Q: The target is an HTH LytTR-type domain-containing protein from Spirosomataceae: MKTTPNFSKLHVPVKIGSRMKVFPNQILMLKADQNYTHVFLKNGSKILSSTTMGTIEKRLEGNDFFRVNRSTVINTRHIIKTGTKNLEIQTTKTDKPVLVKISRRRTKPFLAFTNLNN

The starting antibody Fv, numbered sequentially along each chain, is: VH: QVQLVQSGAEVKETGESLNISCKVSGNSLTAQRISWVRQMPGNGLEWMGRIFLYYMFTNYRPSFQGHVTISADKSTSTAYLQWRSLKASDTAMYYCARNVYILNSDGHLTTILDIWGQGTMVTVSS VL: EIVMTQSPLTLPVTPGAPASISCRSSQSLLLYDDGNGLDWYLQKPGQSPQLLIYLGKNRASGVPDRFSGSGSGTDFTLKISRVEAEDVGVYYCMQNFFGYDFGQGTRLEIK

In silico complex, binder last:
């Protein structure tokens, strides 16, 4: 007996605030700021949302986002370098990469999620 | 070595149900994401959807959502593509393929379809 | 949904000659610098597709260096510097920038 998995549609915008939706591929990462969330977009914009990071993260399930620590969720499609305990995320063509730390408890889950060690 | 082995060809009639399979053989830990791709006769390739075994979560191309069901059985390392009611327009070759992350020499990450099953021909007559 | 348009749809080539296949996207596929969410696949007769090029220009493991990818944004090219008999098949570009969309394919034939 097999179970039908949860699903989402690609190409569907995700609510990141009360009146704001974005396509998941436009999101680089989320950063928690107390009960607020900084939403970093591919075009260089940053949006401060009153919606918590955990709520937005839930809405992004199935879209290759991964929480690397207590305060940061990244879009794994925008990683440009992987290190032992950190990642580099490219924000714009000319900006310096953003260094993001993977917490110790998230390291094994990250490798399983990406399967990069294979 | 990982291989994706699909179930055999099917000849069906309009309105019948169908379940075709894609079994991961070899090291199944390397096959966390399985896509389904349709190739209609005389036409090109069309991505249908993907199952993400890590979360047991499926992504569909919107045109296929509700028409097909993508599922898996983790205990047998098998992905499935299912129809409740076949249409003549479902006549096609169906491939499964493994999605994997890959890094280029500059360290940029992407996903690719690196290993493909042999295909399952489905013929639906009216 | 991103429309991927290939040309030519059929490409007859003399053995040993170069070949060039064009792929145009309805939206920019640029990710960073010169990295693009654009892949190339080959489906040889009677076979499943196989990856040739990823991120616009990176050759997949085992792909001969006579294959090269170029272009950026909306216009991409796959080149074969010297076509061999084993290169016969249908070539597909695929965008993975926003979902997954294939081009119509280019059938490469030996004259």
């Amino acid at each position: 007996m097999k179970t039908t998995p949860n699903f989402s549609k690609l190409h569907v915008p995700v609510k990141i605030g009360s009146r704001m939706k974005v396509f998941p591929n436009q999101i680089l990462m989320l950063k928690a700021d107390q009960n607020y969330t900084h939403v970093f977009l591919k075009n260089g914009s940053k949006i401060l949302s009153s919606t918590t990071m955990g709520t937005i993260e839930k809405r992004l399930e199935g879209n290759d986002f991964f929480r690397v620590n207590r305060s940061t969720v990244i879009n794994t499609r925008h990683i440009i370098k992987t290190g032992t305990k950190n990642l580099e995320i490219q924000t714009t063509k000319t900006d310096k990469p953003v260094l993001v730390k993977i917490s110790r408890r998230r390291t094994k889950p990250f490798l399983a999620f990406t399967n990069l060690n294979n | 070595q990982v291989q994706l082995v699909q179930s055999g060809a099917e000849v069906k009639e309009t309105g019948e149900s169908l379940n075709i399979s894609c079994k991961v053989s070899g090291n199944s830990l390397t096959a966390q994401r399985i896509s389904w791709v349709r190739q209609m006769p005389g036409n090109g390739l069309e991505w249908m959807g993907r199952i993400f075994l890590y979360y047991m979560f499926t992504n569909y191309r919107p045109s296929f959502q509700g028409h097909v069901t993508i599922s898996a059985d983790k205990s047998t390392s098998t992905a499935y593509l299912q129809w409740r009611s076949l249409k003549a327009s479902d006549t096609a070759m169906y491939y499964c393929a493994r999605n994997v992350y890959i890094l280029n020499s500059d360290g940029h990450l992407t996903t690719i379809l690196d290993i493909w099953g042999q295909g399952t021909m489905v013929t639906v007559s009216s | 949904e991103i429309v991927m348009t290939q040309s030519p749809l059929t490409l007859p080539v003399t053995p040993g000659a170069p070949a060039s296949i064009s792929c145009r996207s309805s939206q920019s596929l640029l990710l960073y610098d010169d990295g693009n969410g654009l892949d190339w696949y080959l489906q040889k007769p009677g076979q499943s597709p196989q990856l040739l090029i990823y991120l616009g220009k990176n050759r997949a493991s085992g792909v001969p260096d006579r294959f090269s990818g170029s272009g950026s944004g909306t216009d991409f090219t796959l080149k074969i510097s010297r076509v061999e008999a084993e290169d016969v098949g249908v070539y597909y570009c695929m965008q993975n920038f926003f979902g997954y969309d294939f081009g119509q394919g280019t059938r490469l034939e030996i004259k």

A: All structures and changes in binding here are predicted, not measured.

Q: Does VH F57K help or hurt?

A: It hurts predicted binding. The phenylalanine in CDR-H2 lies against target N6, F7, S8, E61 and G62, and with lysine no reliable complex emerges. Despite the nearby glutamate, a flexible, charged chain seems a poor replacement for a flat ring.

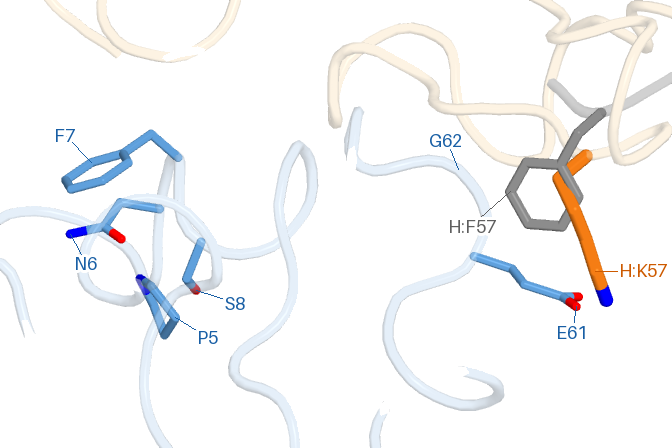
VH F57K, with the old side chain gray, the new one orange, and target residues including N6, F7 and E61 blue. Throughout, dashed lines are the polar contacts of just the one model drawn; the description keeps to bonds found in a majority of the models.

Q: Is the variant with VH Y55L, VH L109F and VL F98W a weaker or stronger partner?

A: Weaker, the prediction suggests. In the baseline, VH Y55 rests on target F113, VH L109 on target T76, I79 and L116, and VL F98 on target H11, F23 and N25. Each substitution reshapes a packing side chain, but the variant's placement is uncertain and none can be singled out.

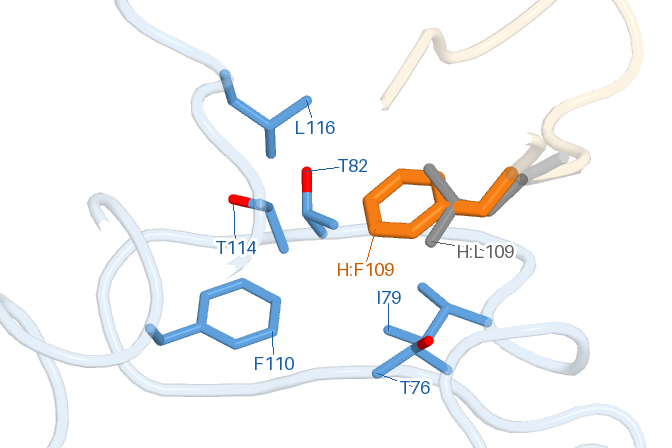
VH L109F beside target T76, I79 and L116.

Q: What is the expected affinity change for VH Y54S?

A: A decrease. This CDR-H2 tyrosine leans on target F113, and the serine variant has no dependable binding geometry. Serine is probably too small to cover that hydrophobic ring.

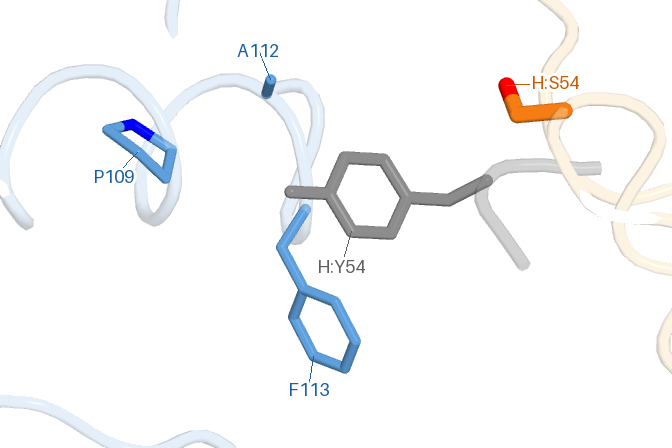
VH Y54S with target P109, A112 and F113.

Q: Were the binder to carry VL F97Y, how would it fare?

A: It is predicted to bind better, and becomes the baseline. The CDR-L3 phenylalanine simply rests against target K42, whereas tyrosine hydrogen-bonds to it. Adding a polar partner for the lysine while keeping the ring plausibly explains the gain. VH T58 also picks up target P5, and VL F98 reaches target P24.

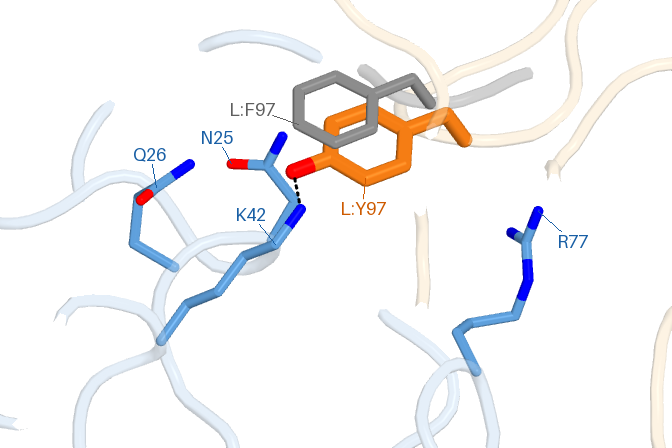
VL F97Y near target N25, K42 and R77.

Q: Do VH T111I and VL L31Q together help or hurt?

A: They help predicted binding, and both carry forward. VL L31 only grazes target K42, R77 and H78, while glutamine's amide hydrogen-bonds to the R77 backbone. VH I111 remains marginal, brushing target D64 and R77. Elsewhere, VL Y97 gains a hydrogen bond to target N25 and VH Y101 loses its bond to target D64. The glutamine is an appealing explanation, but neither substitution is tested alone.

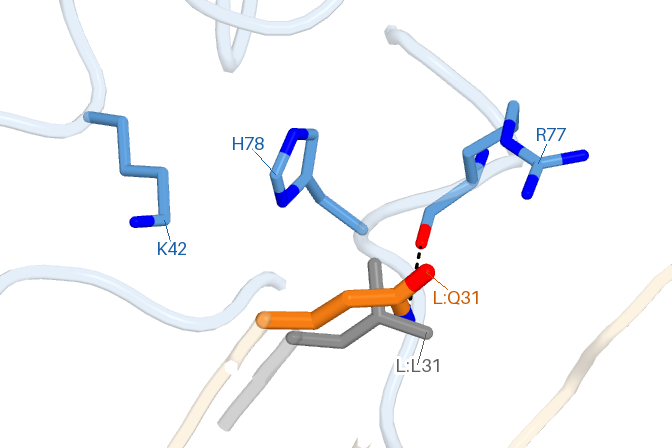
VL L31Q alongside target K42, R77 and H78.

Q: Is the variant with VH L103M and VL F98S a weaker or stronger partner?

A: Much weaker, by prediction, with no credible bound arrangement. In the baseline, VH L103 touches target L116 and VL F98 touches target N25. Exchanging a ring for serine is chemically the more drastic step, though the methionine may contribute too.

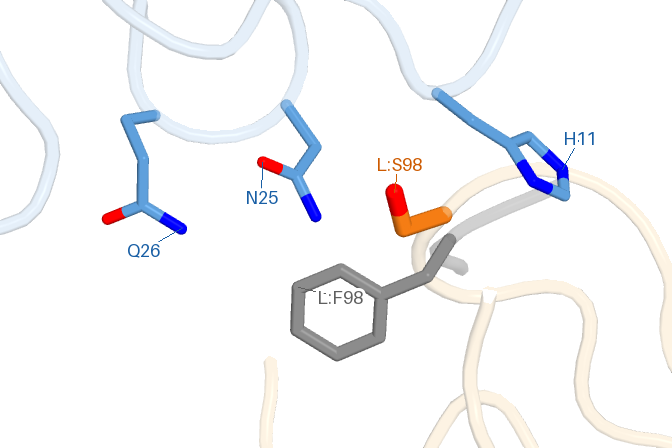
VL F98S with target H11, N25 and Q26.

Q: What is the expected affinity change for VH G107Y?

A: A decrease. This CDR-H3 glycine skims target I80, K81 and T82, and the far larger tyrosine still only skims I80 and K81. Meanwhile, VH I51 and M56 lose target P5, and VH M56 loses its backbone bond to target N6. The added bulk apparently earns little and may disturb the fit elsewhere.

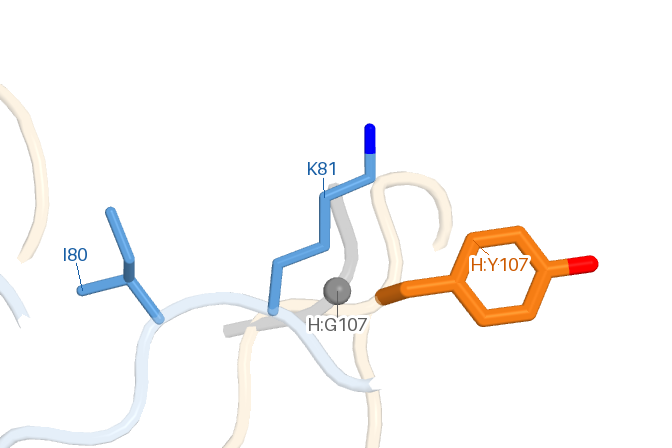
VH G107Y beside target I80 and K81.

Q: Were the binder to carry VH F57H, how would it fare?

A: It is predicted to be on par with the baseline, which keeps phenylalanine. Histidine holds on to target N6 and E61 but not F7. Other contacts shift both ways: VH R33 loses its salt bridge to target D64, for example, while VH Y101 gains target F113. Compared with lysine, a flat ring seems to preserve enough packing, even when polar.

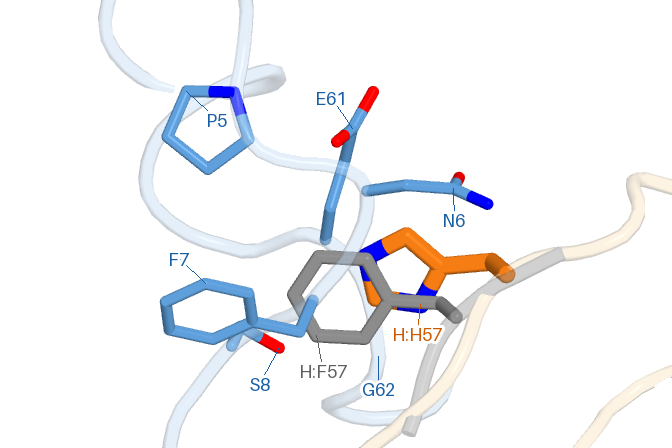
VH F57H among target N6, F7 and E61.

Q: Do VH F57Y and VH Y101K help or hurt?

A: They hurt predicted binding badly, leaving no trustworthy complex. VH Y101, in CDR-H3, hydrogen-bonds to target T76 and lies against T76, T114 and L116. Lysine would bring a charge into that uncharged patch. That looks more disruptive than adding a hydroxyl to VH F57, but the effects cannot be separated.

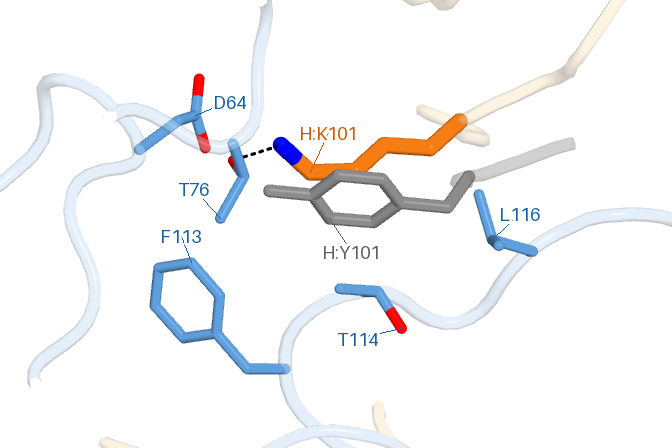
VH Y101K near target T76, T114 and L116.

Q: Is the variant with VH A31E, VH Y101N and VL L30F a weaker or stronger partner?

A: Far weaker, as modelled, and its position on the target is unresolved. In the baseline, VH A31 has no lasting contact, and VL L30 bonds to target K42 through its backbone. Asparagine probably cannot match the broad packing of VH Y101, although the added charge or bulk at the other sites could also matter.

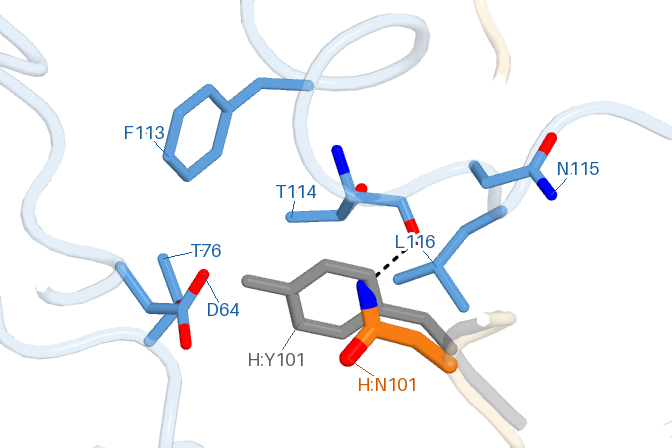
VH Y101N with target D64, T76 and T114.

Q: What is the expected affinity change for VH Y101S?

A: A decrease. Serine still touches target T114 and L116 and hydrogen-bonds to the T114 backbone, but loses both the bond and the packing with T76. Some contacts appear elsewhere, while VH M56 and N59 lose bonds to target N6 and G62. This isolated substitution suggests that tyrosine's reach matters, beyond merely having a hydroxyl.

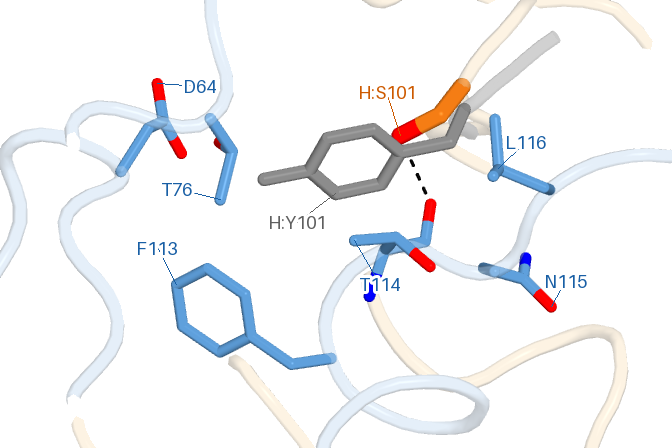
VH Y101S beside target T76, T114 and L116.

Q: Were the binder to carry VH N59E and VL F98H, how would it fare?

A: Far worse than the baseline, the prediction says, with no settled binding mode. VH N59 hydrogen-bonds to target S8 and the G62 backbone, and touches L10. Glutamate lacks asparagine's side-chain hydrogen-bond donor, which may be the trouble, but histidine also alters the VL ring facing target N25.

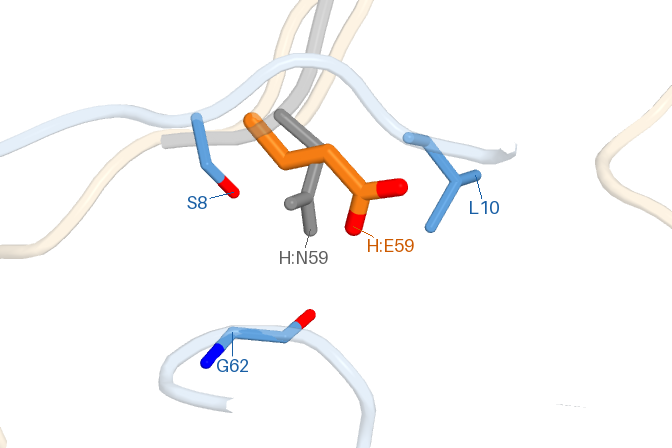
VH N59E, overlaid on the earlier design's pose, with target S8, L10 and G62.

Q: Do VH I111E and VL F98L help or hurt?

A: They sharply hurt computed binding, and the new contacts cannot be read reliably. VH I111 lies just within reach of target D64 and R77, so glutamate might be repelled by the former despite the latter. Leucine also removes the aromatic face presented to target N25. Either could be responsible.

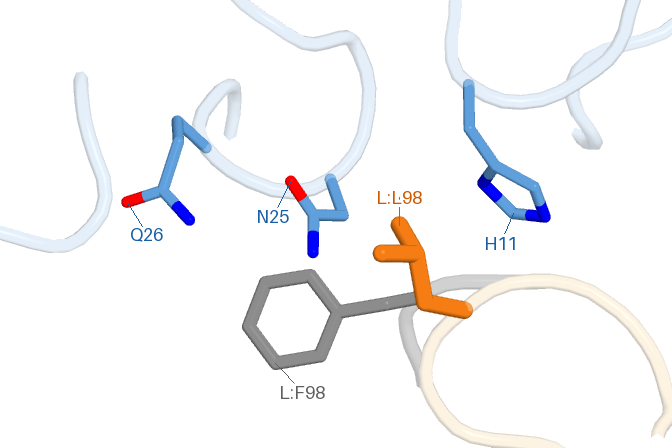
VL F98L near target H11, N25 and Q26.

Q: Is the variant with VH R33Q, F52Y and I111R a weaker or stronger partner?

A: Much weaker, it is predicted, with no convincing docked structure. VH R33 forms a salt bridge with target D64 and bonds to the target F113 backbone, while VH F52 presses on that same phenylalanine. Neutral glutamine cannot keep the bridge, but the extra hydroxyl, or an arginine placed near target R77, may share the blame.

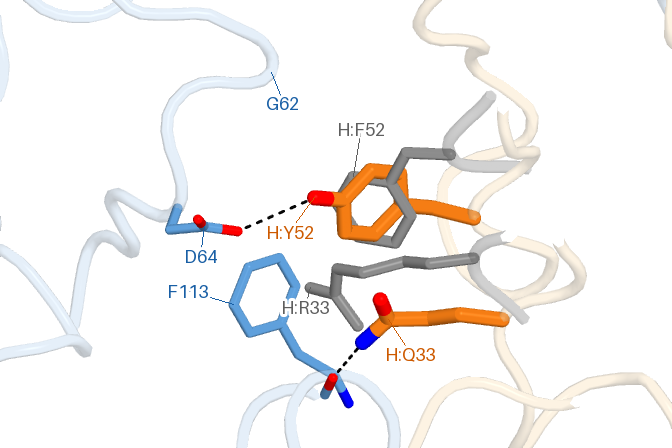
VH R33Q and F52Y with target G62, D64 and F113.

Q: What is the expected affinity change for VH Y101L with VH I111A?

A: A large decrease, and the complex is poorly defined. Leucine's side chain cannot replace tyrosine's hydrogen bond to target T76, and alanine offers less surface toward target D64 and R77. This fits a preference for VH Y101 without isolating it.

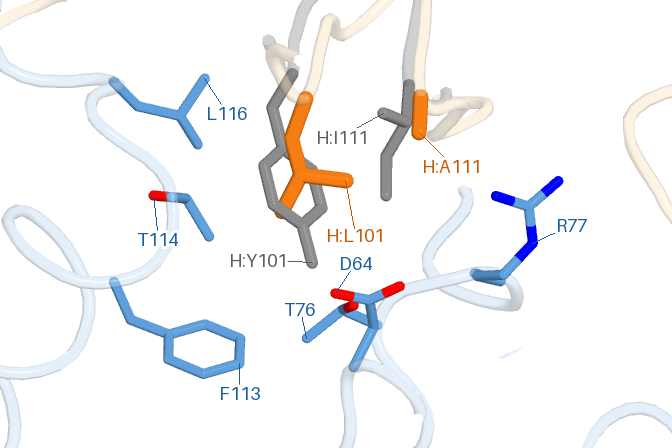
VH Y101L and I111A, overlaid on the earlier design's pose, with target D64, T76 and R77.

Q: Were the binder to carry VH T58A, D106E and L109M, how would it fare?

A: It is predicted to bind better, so all three join the baseline. VH A58 keeps the backbone bonds to target N6 and S8, which need no threonine hydroxyl, and meets target P5 as VH M56 lets go of it. VH E106 lacks even aspartate's faint contact with target I80, and VH M109 retains target I79 but loses L116. These contacts do not clearly explain the gain.

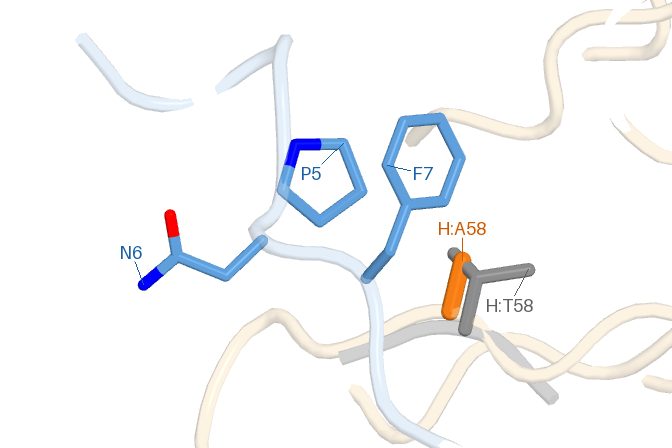
VH T58A beside target P5, N6 and F7.

Q: Does VL Y97W help or hurt?

A: It helps predicted binding and is kept. Tryptophan gives up tyrosine's side-chain hydrogen bonds to target N25 and K42, retains the backbone bond to N25, and spreads across N25, K42, R77 and H78. Nearby hydrogen bonds rearrange, and VH I111 settles against target R77. A broad indole suits basic side chains, so wider packing plausibly outweighs what the hydroxyl offers.

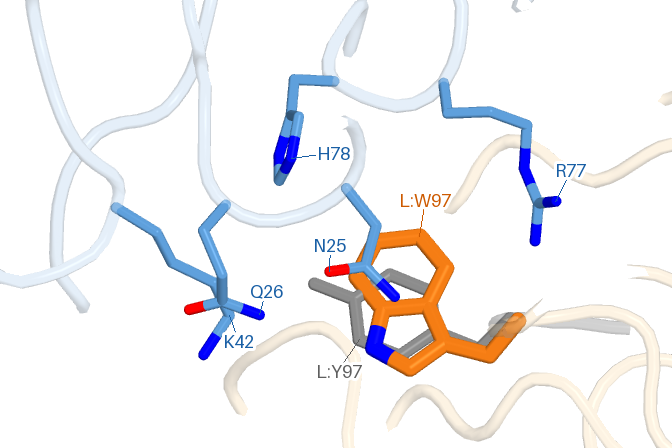
VL Y97W among target N25, K42, R77 and H78.

Q: Which design is best overall?

A: The one carrying VH T58A, D106E, L109M and T111I with VL L31Q and F97W. It is predicted to bind far better than the start, with a confidently modelled interface: VH: QVQLVQSGAEVKETGESLNISCKVSGNSLTAQRISWVRQMPGNGLEWMGRIFLYYMFANYRPSFQGHVTISADKSTSTAYLQWRSLKASDTAMYYCARNVYILNSEGHMTIILDIWGQGTMVTVSS VL: EIVMTQSPLTLPVTPGAPASISCRSSQSLLQYDDGNGLDWYLQKPGQSPQLLIYLGKNRASGVPDRFSGSGSGTDFTLKISRVEAEDVGVYYCMQNWFGYDFGQGTRLEIK

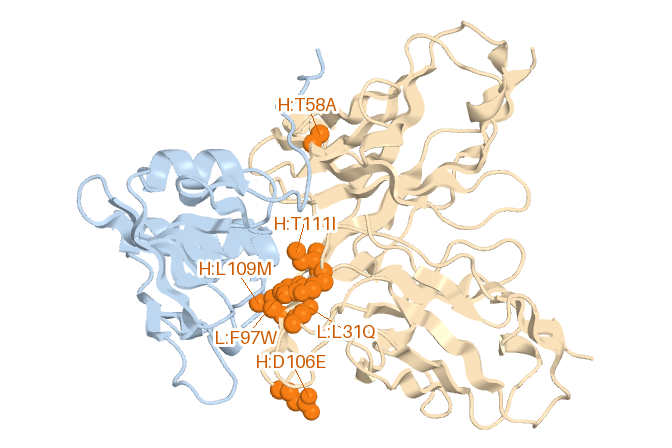
The final complex, with the target pale blue, the binder pale orange and side chains that differ from the start as orange spheres.

Q: What does this target want from a binder?

A: The predictions favor aromatic side chains at several separate patches. VL 97 does best with a broad ring against target K42, R77 and H78: tryptophan beats tyrosine, which beats phenylalanine. VH 101 favors a tyrosine reaching target T76. VH Y54 covers target F113 alongside VH F52 and Y55, and VH 57 accepts phenylalanine or histidine against target N6 and E61.

The favored model also keeps polar anchors: VH R33 and R50 pair with target D64, the CDR-H2 backbone bonds to target N6 and S8, and VH N59 bonds to target S8. Glutamine at VL 31, alanine at VH 58 and aliphatic side chains at VH 109 and 111 fit well, though they are supported only in combinations.

The predictions argue against serine at VH 54 or 101, lysine at VH 57 and tyrosine at VH 107. Every variant replacing VL F98 or VH I111 also fares worse, always with other substitutions present, so keeping them is prudent but unproven.